Researcher: A tyrosine on a helix of the bacterial addiction module toxin RelE meets both the framework and CDR3 of this nanobody.

The target sequence is: MTNDTIKTVIWVNSAKEELLEFPEDVIDEIGYILYRVQINQNHPKIKPLKGFNGVFEIRSNYQTDTYRTIYAIKIDDTVYVLHAFKEKSPKGIKTPQQTIDLIQQRLQIAIQISQTRQS

The starting binder is: EVQLVESGGGLVQPGGSLTLSCAASGFTFSSYGMAWYRQAPGKKRELVAYIRKSGTAYYMDSVKGRFTISRDNAKNSVYLQMNSLRAEDTAVYYCAKAAKTPFILDEGDMDYWGQGTLVTVSS

The predicted pose of the binder on its target:
């Protein structure tokens, strides 16, 4: 049978503060899309993050800028928001290694949070 | 004291229409987003539509194209026009006031709730 549970959201480190610096229209769109994630619905702006398992990104375009929000959902029944940032894309570079490293560090924190909640 | 009072619910046949109203008091209405949620028997409460203080509206897929949320800041009221009603729209409909700051549309970020108005869609 369909699971009716609405997933909760946990903001890892400064992820919520990072998101709240975005323009209001972007915050609204991301909030709507995250709500769909909480109720197990898809959205065209959600894509898997390359190099990770169970980690996804939301891309929101506003004027000439792209805003990305990274979350994990395969650890347990919680949406872990890992990082939110405005894409800074020098010619040809998609995601800087620094950003990848930060996402990996926060993914480990999310795993630790999950393990503590399960013990 | 914040109060949200829903009205306009009732019994309607499939394909019919209803307009729900929510009269708000006790806060600066024009400064906050407002939402309609619904709860069918045995189901969890779900977002139906949300309207920002600016008037920008968001709809869940199940109601998009059939329902319209609107607001009248002069009357401190938010409305839900429901057209092409279906049996699965049967629920108690709740008006909700969002917290001041932009946020995700989790029901936990709604500060205040009305008591609800029942909509029954049945032939």
């Amino acid at each position: 049978m369909t699971n009716d549970t609405i997933k909760t959201v946990i903001w890892v480190n400064s992820a919520k503060e990072e998101l709240l610096e975005f323009p209001e229209d972007v915050i609204d769109e991301i909030g709507y899309i995250l709500y769909r994630v909480q109720i197990n619905q898809n959205h065209p702006k959600i894509k898997p993050l390359k190099g990770f398992n169970g980690v996804f990104e939301i891309r929101s375009n506003y004027q000439t800028d792209t805003y990305r929000t990274i979350y994990a959902i395969k650890i347990d029944d919680t949406v872990y928001v890992l990082h939110a940032f405005k894409e800074k894309s020098p010619k040809g570079i998609k995601t800087p290694q620094q950003t990848i490293d930060l996402i990996q560090q926060r993914l480990q924190i999310a795993i630790q949070i999950s393990q503590t909640r399960q013990s | 004291e914040v109060q949200l009072v829903e009205s306009g619910g009732g019994l309607v046949q499939p394909g019919g229409s209803l307009t729900l109203s929510c009269a708000a008091s006790g806060f600066t209405f024009s400064s906050y987003g407002m939402a309609w949620y619904r709860q069918a028997p045995g189901k969890k409460r779900e977002l139906v539509a949300y309207i920002r203080k600016s008037g920008t509206a968001y709809y869940m897929d199940s109601v998009k194209g059939r329902f319209t949320i609107s607001r009248d800041n002069a009357k401190n009221s938010v409305y839900l026009q429901m057209n092409s009603l279906r049996a699965e729209d049967t629920a108690v409909y709740y008006c909700a006031k969002a917290a001041k700051t932009p946020f995700i549309l989790d029901e936990g970020d709604m500060d205040y709730w009305g008591q609800g108005t029942l909509v029954t869609v049945s032939s």

How do they fit together?

Modeller: That is the target's Tyr35, which lies against binder Leu47 and Leu105 and shares a backbone hydrogen bond with Leu47. CDR2 faces an acidic stretch of the same helix, while CDR3 reaches toward the target's Trp11. All structures and binding effects here are computed, not measured.

Researcher: What does R52H+Y59I do? In CDR2, Arg52 rests against the target's Asp28, and Tyr59 has a backbone hydrogen bond with its Tyr32.

Modeller: Predicted binding is about the same, so the start remains the working design. His52 hydrogen-bonds to target Asp28, but Ile59 has no lasting contact. The pose shifts: binder Phe103 gains target Trp11, binder Leu47 loses its hydrogen bond, and binder Ile104 leaves target Gly31 and Leu34. Gains and losses may cancel.

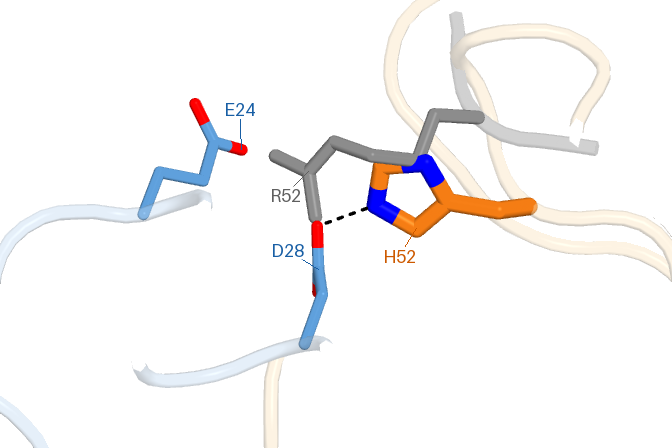
R52H near target Glu24 and Asp28, with the old side chain gray, the new one orange and target residues blue. These views use one predicted model apiece and draw its polar contacts as dashes; the description keeps to bonds found in a majority of the models.

Researcher: And P102V+D106F, in CDR3? Pro102 grazes the target's Leu20 and Ile27, and Asp106 its Tyr35 and Gln38.

Modeller: The modelled interface is no better or worse, and the pair is dropped. Val102 meets target Glu24 and Ile27, Phe106 meets target Tyr35, and binder Arg52 forms a salt bridge with target Asp25. Binder Ile104 again loses target Gly31 and Leu34, perhaps offsetting the added packing.

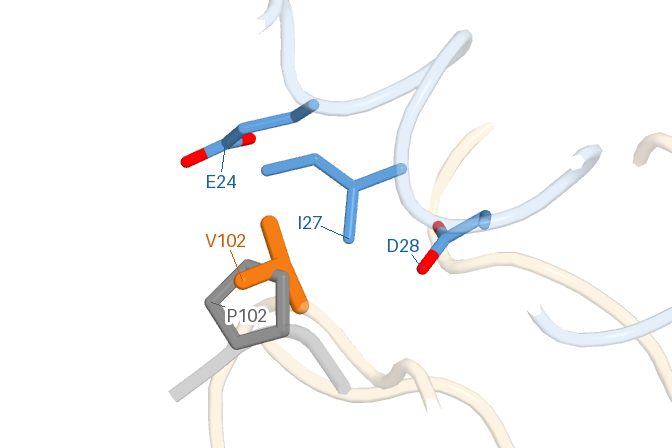
P102V beside target Glu24, Ile27 and Asp28.

Researcher: I104G removes a side chain that lies against the target's Val9, Trp11, Gly31 and Leu34. What follows?

Modeller: It is predicted to be harmless, but brings no gain and is not kept. The mutant cannot be placed reliably on the target, so contacts cannot explain why losing that hydrophobic side chain is tolerated.

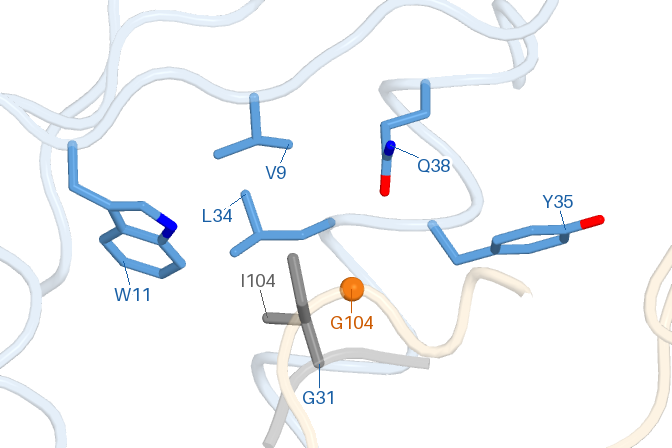
I104G among target Val9, Trp11, Gly31 and Leu34.

Researcher: What about P102Y+L105W? Both enlarge CDR3, where Pro102 skims target Leu20 and Ile27, and Leu105 sits on target Tyr32 and Tyr35.

Modeller: Expected binding hardly moves, and the working design stays. Aromatic rings offer more surface to bury, but the pose is too uncertain to say whether these find a partner.

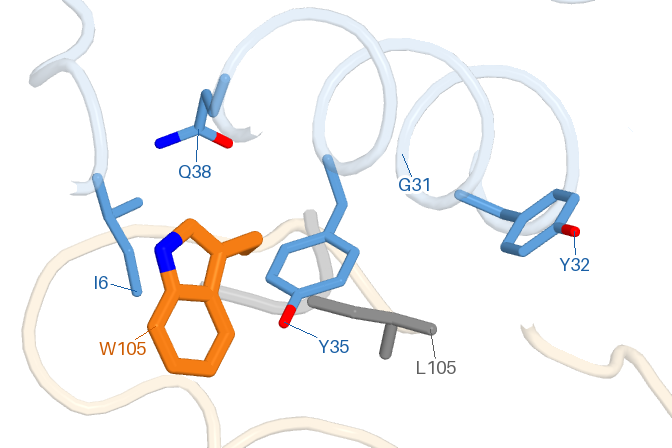
L105W near target Gly31, Tyr32 and Tyr35.

Researcher: Y58N+Y59L takes neighbouring rings out of CDR2. Tyr58 brushes target Glu29, and Tyr59 has that backbone bond with target Tyr32. How does it fare?

Modeller: The pair is predicted to be neutral and is left behind. No dependable pose shows what either replacement does, although a bond made through a residue's backbone need not depend on its side chain.

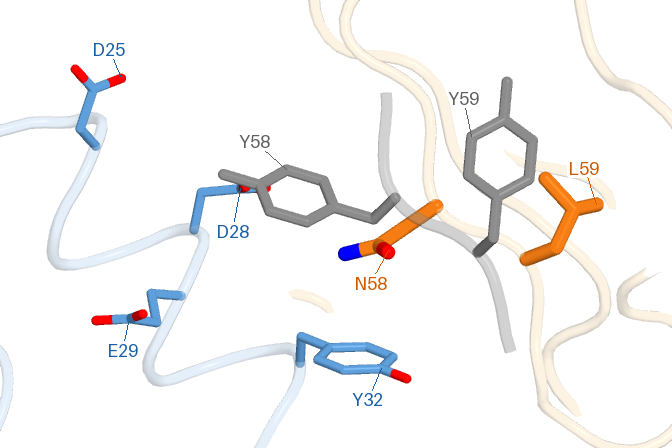
Y58N+Y59L facing target Asp28, Glu29 and Tyr32.

Researcher: And F103G+L105W? Binder Phe103 lightly touches target Ile27 and Gly31, while binder Leu105 leans on target Tyr32 and Tyr35.

Modeller: Neither tighter nor weaker binding is predicted, so neither mutation is retained. The placement is unresolved, and the effect of removing one ring cannot be separated from that of adding another.

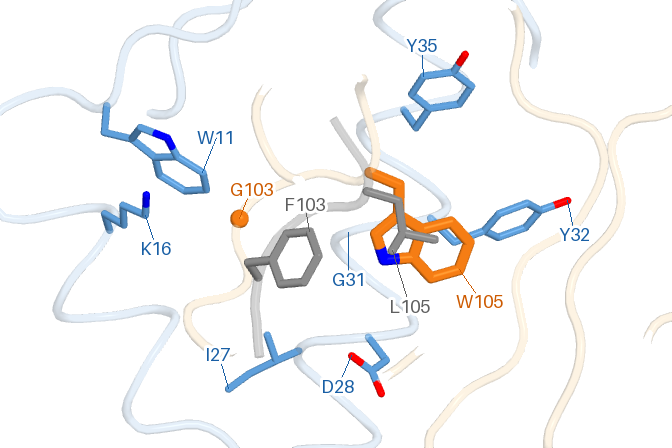
F103G+L105W with target Trp11, Ile27, Gly31, Tyr32 and Tyr35.

Researcher: How about R52Y+Y59I+D106R? Binder Arg52 contacts target Asp28, binder Tyr59 bonds to target Tyr32, and binder Asp106 just reaches target Tyr35 and Gln38.

Modeller: This mutant is predicted to bind more weakly and is discarded. It has no trustworthy pose. The rigid ring at 52 or the charge reversal at 106 could be responsible, but this combination isolates neither.

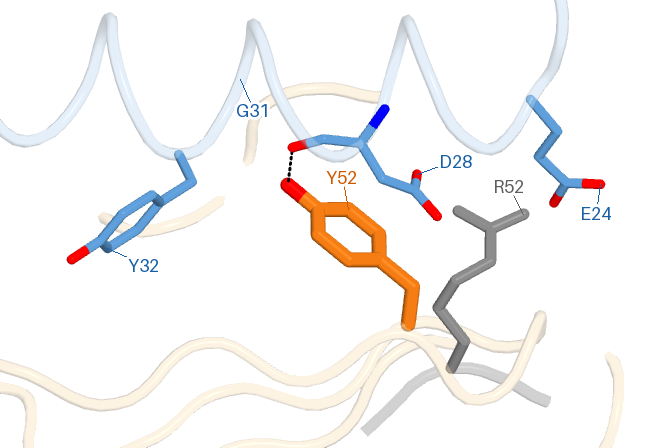
R52Y near target Glu24, Asp28, Gly31 and Tyr32.

Researcher: What does R52T do alone, shortening the side chain that rests on target Asp28?

Modeller: The modelled interface improves, and R52T enters the working design. Thr52 still lies against target Asp28, while binder Leu105 gains target Gly31 and binder Ile104 loses target Leu34. A positive charge is apparently unnecessary opposite this aspartate. A compact residue may let the binder settle more comfortably against the helix.

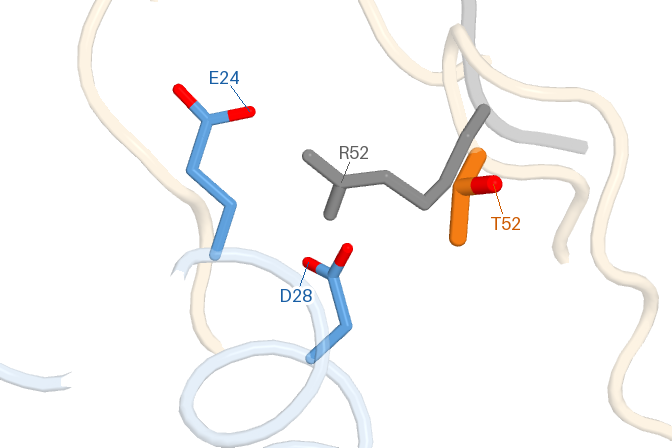
R52T beside target Glu24 and Asp28.

Researcher: In that design, binder Tyr58 lies against target Glu29 and Tyr32. What happens with Y58W?

Modeller: Computed binding stays level, so tyrosine remains. Trp58 keeps the same partners, suggesting that either ring serves. Elsewhere contacts are traded: binder Lys53 replaces Pro102 in packing against target Glu24, and binder Leu105 exchanges target Gly31 for Tyr35.

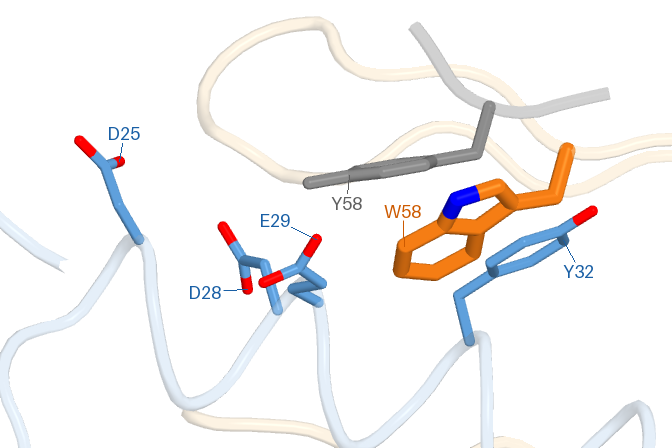
Y58W with target Asp25, Asp28, Glu29 and Tyr32.

Researcher: K53Y replaces the CDR2 lysine that forms a salt bridge with target Glu24. What is the effect?

Modeller: The swap is predicted to be harmless, without earning a place in the working design. Tyr53 lies against the same glutamate, so packing may compensate for the lost charge pair.

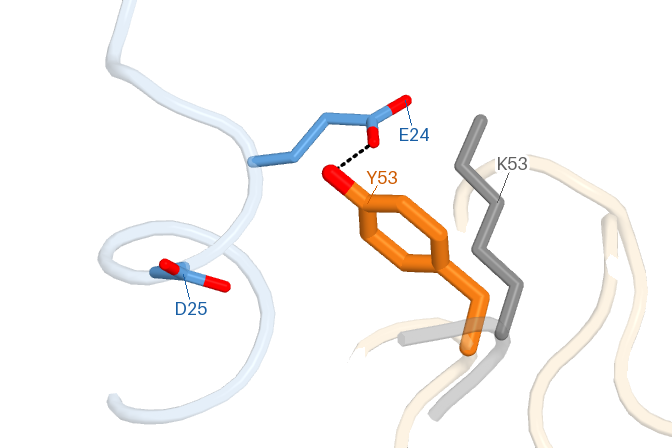
K53Y near target Glu24 and Asp25.

Researcher: And T52Y, where the binder's threonine touches target Asp28?

Modeller: The modelled interface deteriorates sharply, and Thr52 stays. No reliable pose emerges, but limited room is a plausible reason. Threonine is small, arginine can bend away, and histidine, tolerated in a pair, has a smaller ring. The earlier mutant containing Tyr52 also has weaker predicted binding.

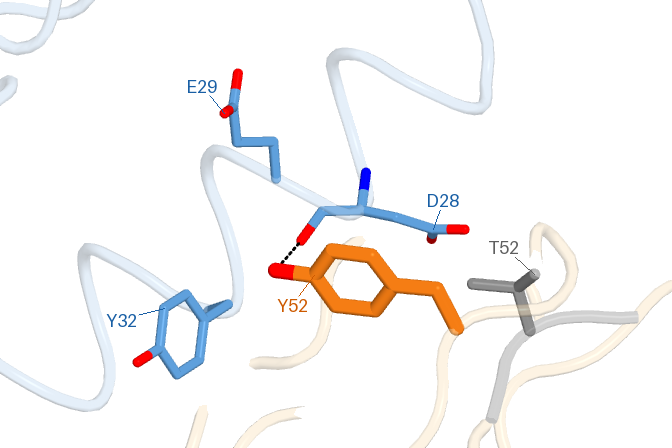
T52Y beside target Asp28, Glu29 and Tyr32.

Researcher: What about F103I? This CDR3 phenylalanine now makes only glancing contact with target Ile27 and Asp28.

Modeller: The mutant is predicted to bind more tightly and becomes the working design. Ile103 nestles against target Trp11, Lys16, Leu19 and Leu20. Binder Asp106 also gains target Tyr35, while binder Pro102 loses target Glu24. A branched aliphatic side chain probably fits this largely hydrophobic patch better than a broad, flat ring does. Even lysine offers a nonpolar stem to lean on.

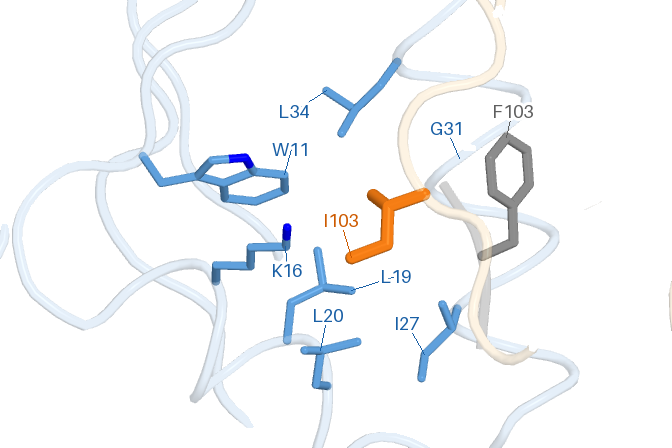
F103I among target Trp11, Lys16, Leu19 and Leu20.

Researcher: How does T101G+I104G+L105M compare? In CDR3, Thr101 grazes target Leu20, Ile104 contacts target Val9 and Trp11, and Leu105 covers target Gly31 and Tyr32.

Modeller: Together they are predicted to be helpful, and all are carried forward. Met105 spans target Gly31, Tyr32 and Tyr35. Gly101 only brushes target Leu20, and Gly104 target Gly31. Flexible methionine may follow the helix surface while the glycines let the loop adjust, but no single mutation can take the credit. I104G alone is neutral in the starting design.

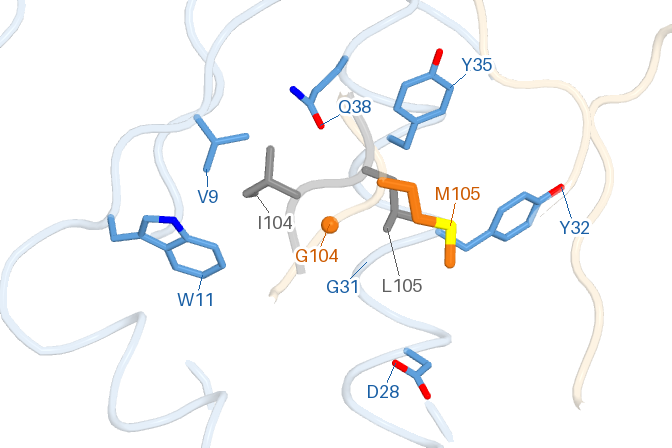
I104G+L105M with target Val9, Trp11, Gly31, Tyr32 and Tyr35.

Researcher: Binder Lys53 still has its salt bridge to target Glu24. What does K53T do?

Modeller: Predicted affinity is essentially unchanged, and lysine is retained. Thr53 hydrogen-bonds to that glutamate instead. Taken with the tyrosine result, this suggests that the position can engage its partner in several comparable ways.

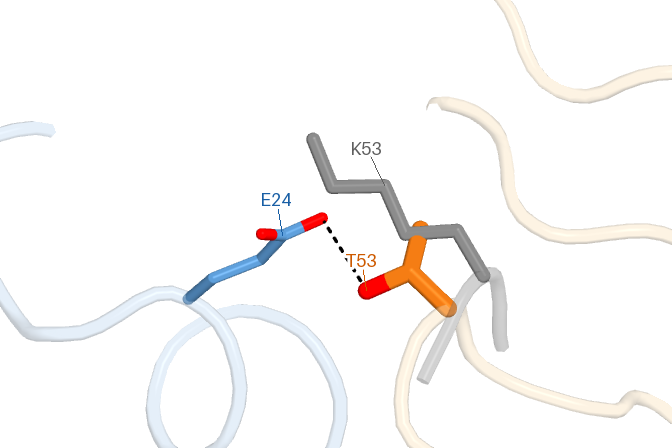
K53T beside target Glu24.

Researcher: And S54Y+Y58N+G104Q? In the binder, Ser54 hydrogen-bonds to target Asp25, Tyr58 lies across target Asp28, Glu29 and Tyr32, and Gly104 skims target Gly31.

Modeller: This mutant is predicted to bind far more weakly, so the working design stands. Without a credible pose, the cause is uncertain. Larger residues at 54 and 104 might crowd the helix. Asparagine at 58 is tolerated in an earlier pair, but the ring it removes now has broader contact and may matter more.

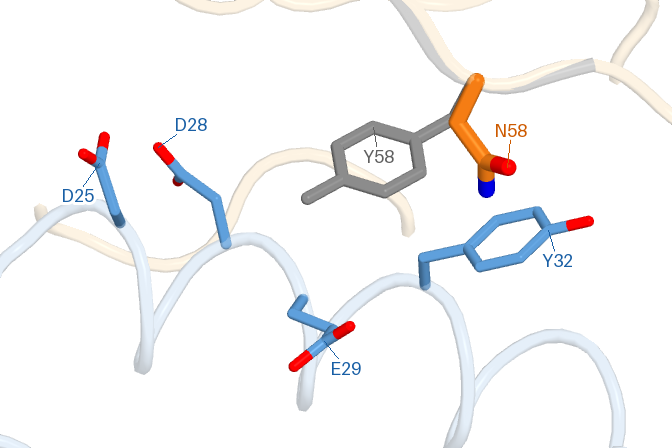
Y58N laid onto the earlier design's pose, with target Asp25, Asp28, Glu29 and Tyr32.

Researcher: What about A98K+P102A, in CDR3? Ala98 has no persistent contact, and Pro102 only just meets target Ile27.

Modeller: Tighter binding is predicted, and both mutations are kept. Lys98 lightly touches target Asp28, while Ala102 has no stable partner, so direct contacts explain little. Attraction to the acidic helix or a loop freed from proline's constraint could contribute.

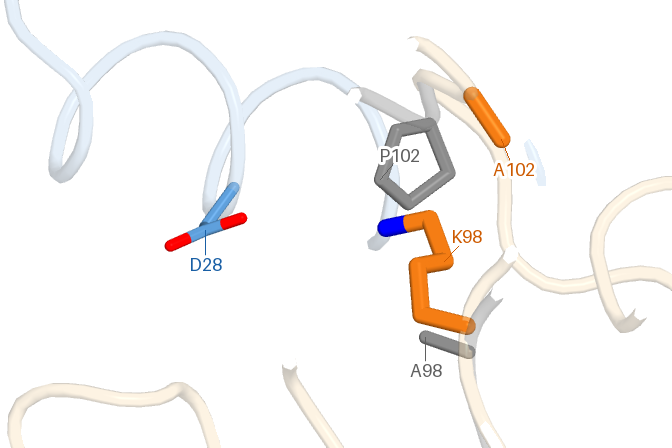
A98K+P102A near target Asp28.

Researcher: Which design is best overall?

Modeller: The one carrying R52T+A98K+T101G+P102A+F103I+I104G+L105M. It is predicted to bind far more tightly than the start, and its interface is modelled with confidence.

Its sequence is: EVQLVESGGGLVQPGGSLTLSCAASGFTFSSYGMAWYRQAPGKKRELVAYITKSGTAYYMDSVKGRFTISRDNAKNSVYLQMNSLRAEDTAVYYCAKKAKGAIGMDEGDMDYWGQGTLVTVSS

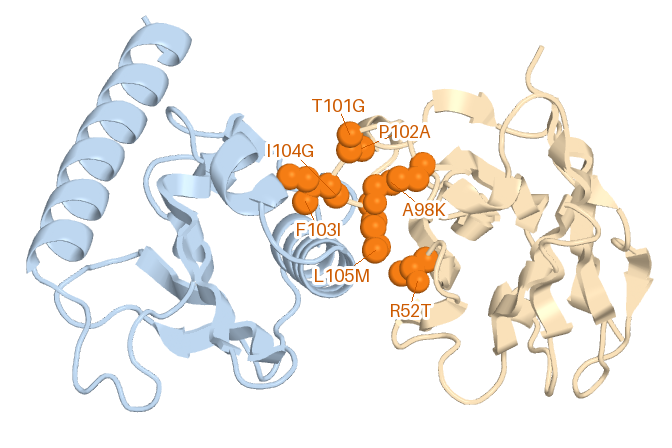
The whole final complex, with the target pale blue, the binder pale orange and side chains that differ from the start as orange spheres.

Researcher: So what does this target want from a binder?

Modeller: In CDR3, the predictions favor a branched hydrophobic residue at 103, against the target's Trp11, Lys16, Leu19, Leu20 and Ile27. They favor methionine at 105, over target Gly31, Tyr32 and Tyr35, in company with glycines at 101 and 104. Binder Asp106 adds contact with target Tyr35 and a hydrogen bond to target Gln38. Binder Lys98 and Ala102 are supported only as a pair.

In CDR2, they favor compact threonine at 52 against target Asp28. The best design also keeps binder Ser54 bonded to target Asp25, an aromatic ring at 58, and the backbone bond between binder Tyr59 and target Tyr32. Position 53 accepts lysine, threonine or tyrosine opposite target Glu24.

The framework contributes too, though no mutant probes it: Leu47 and Met60 meet target Tyr35, Lys44 meets target Asp4, and Asp61 forms a salt bridge with target Arg36. The predictions argue against tyrosine at 52 and against S54Y+Y58N+G104Q as a set, and no mutant that introduces a large aromatic residue improves the modelled interface.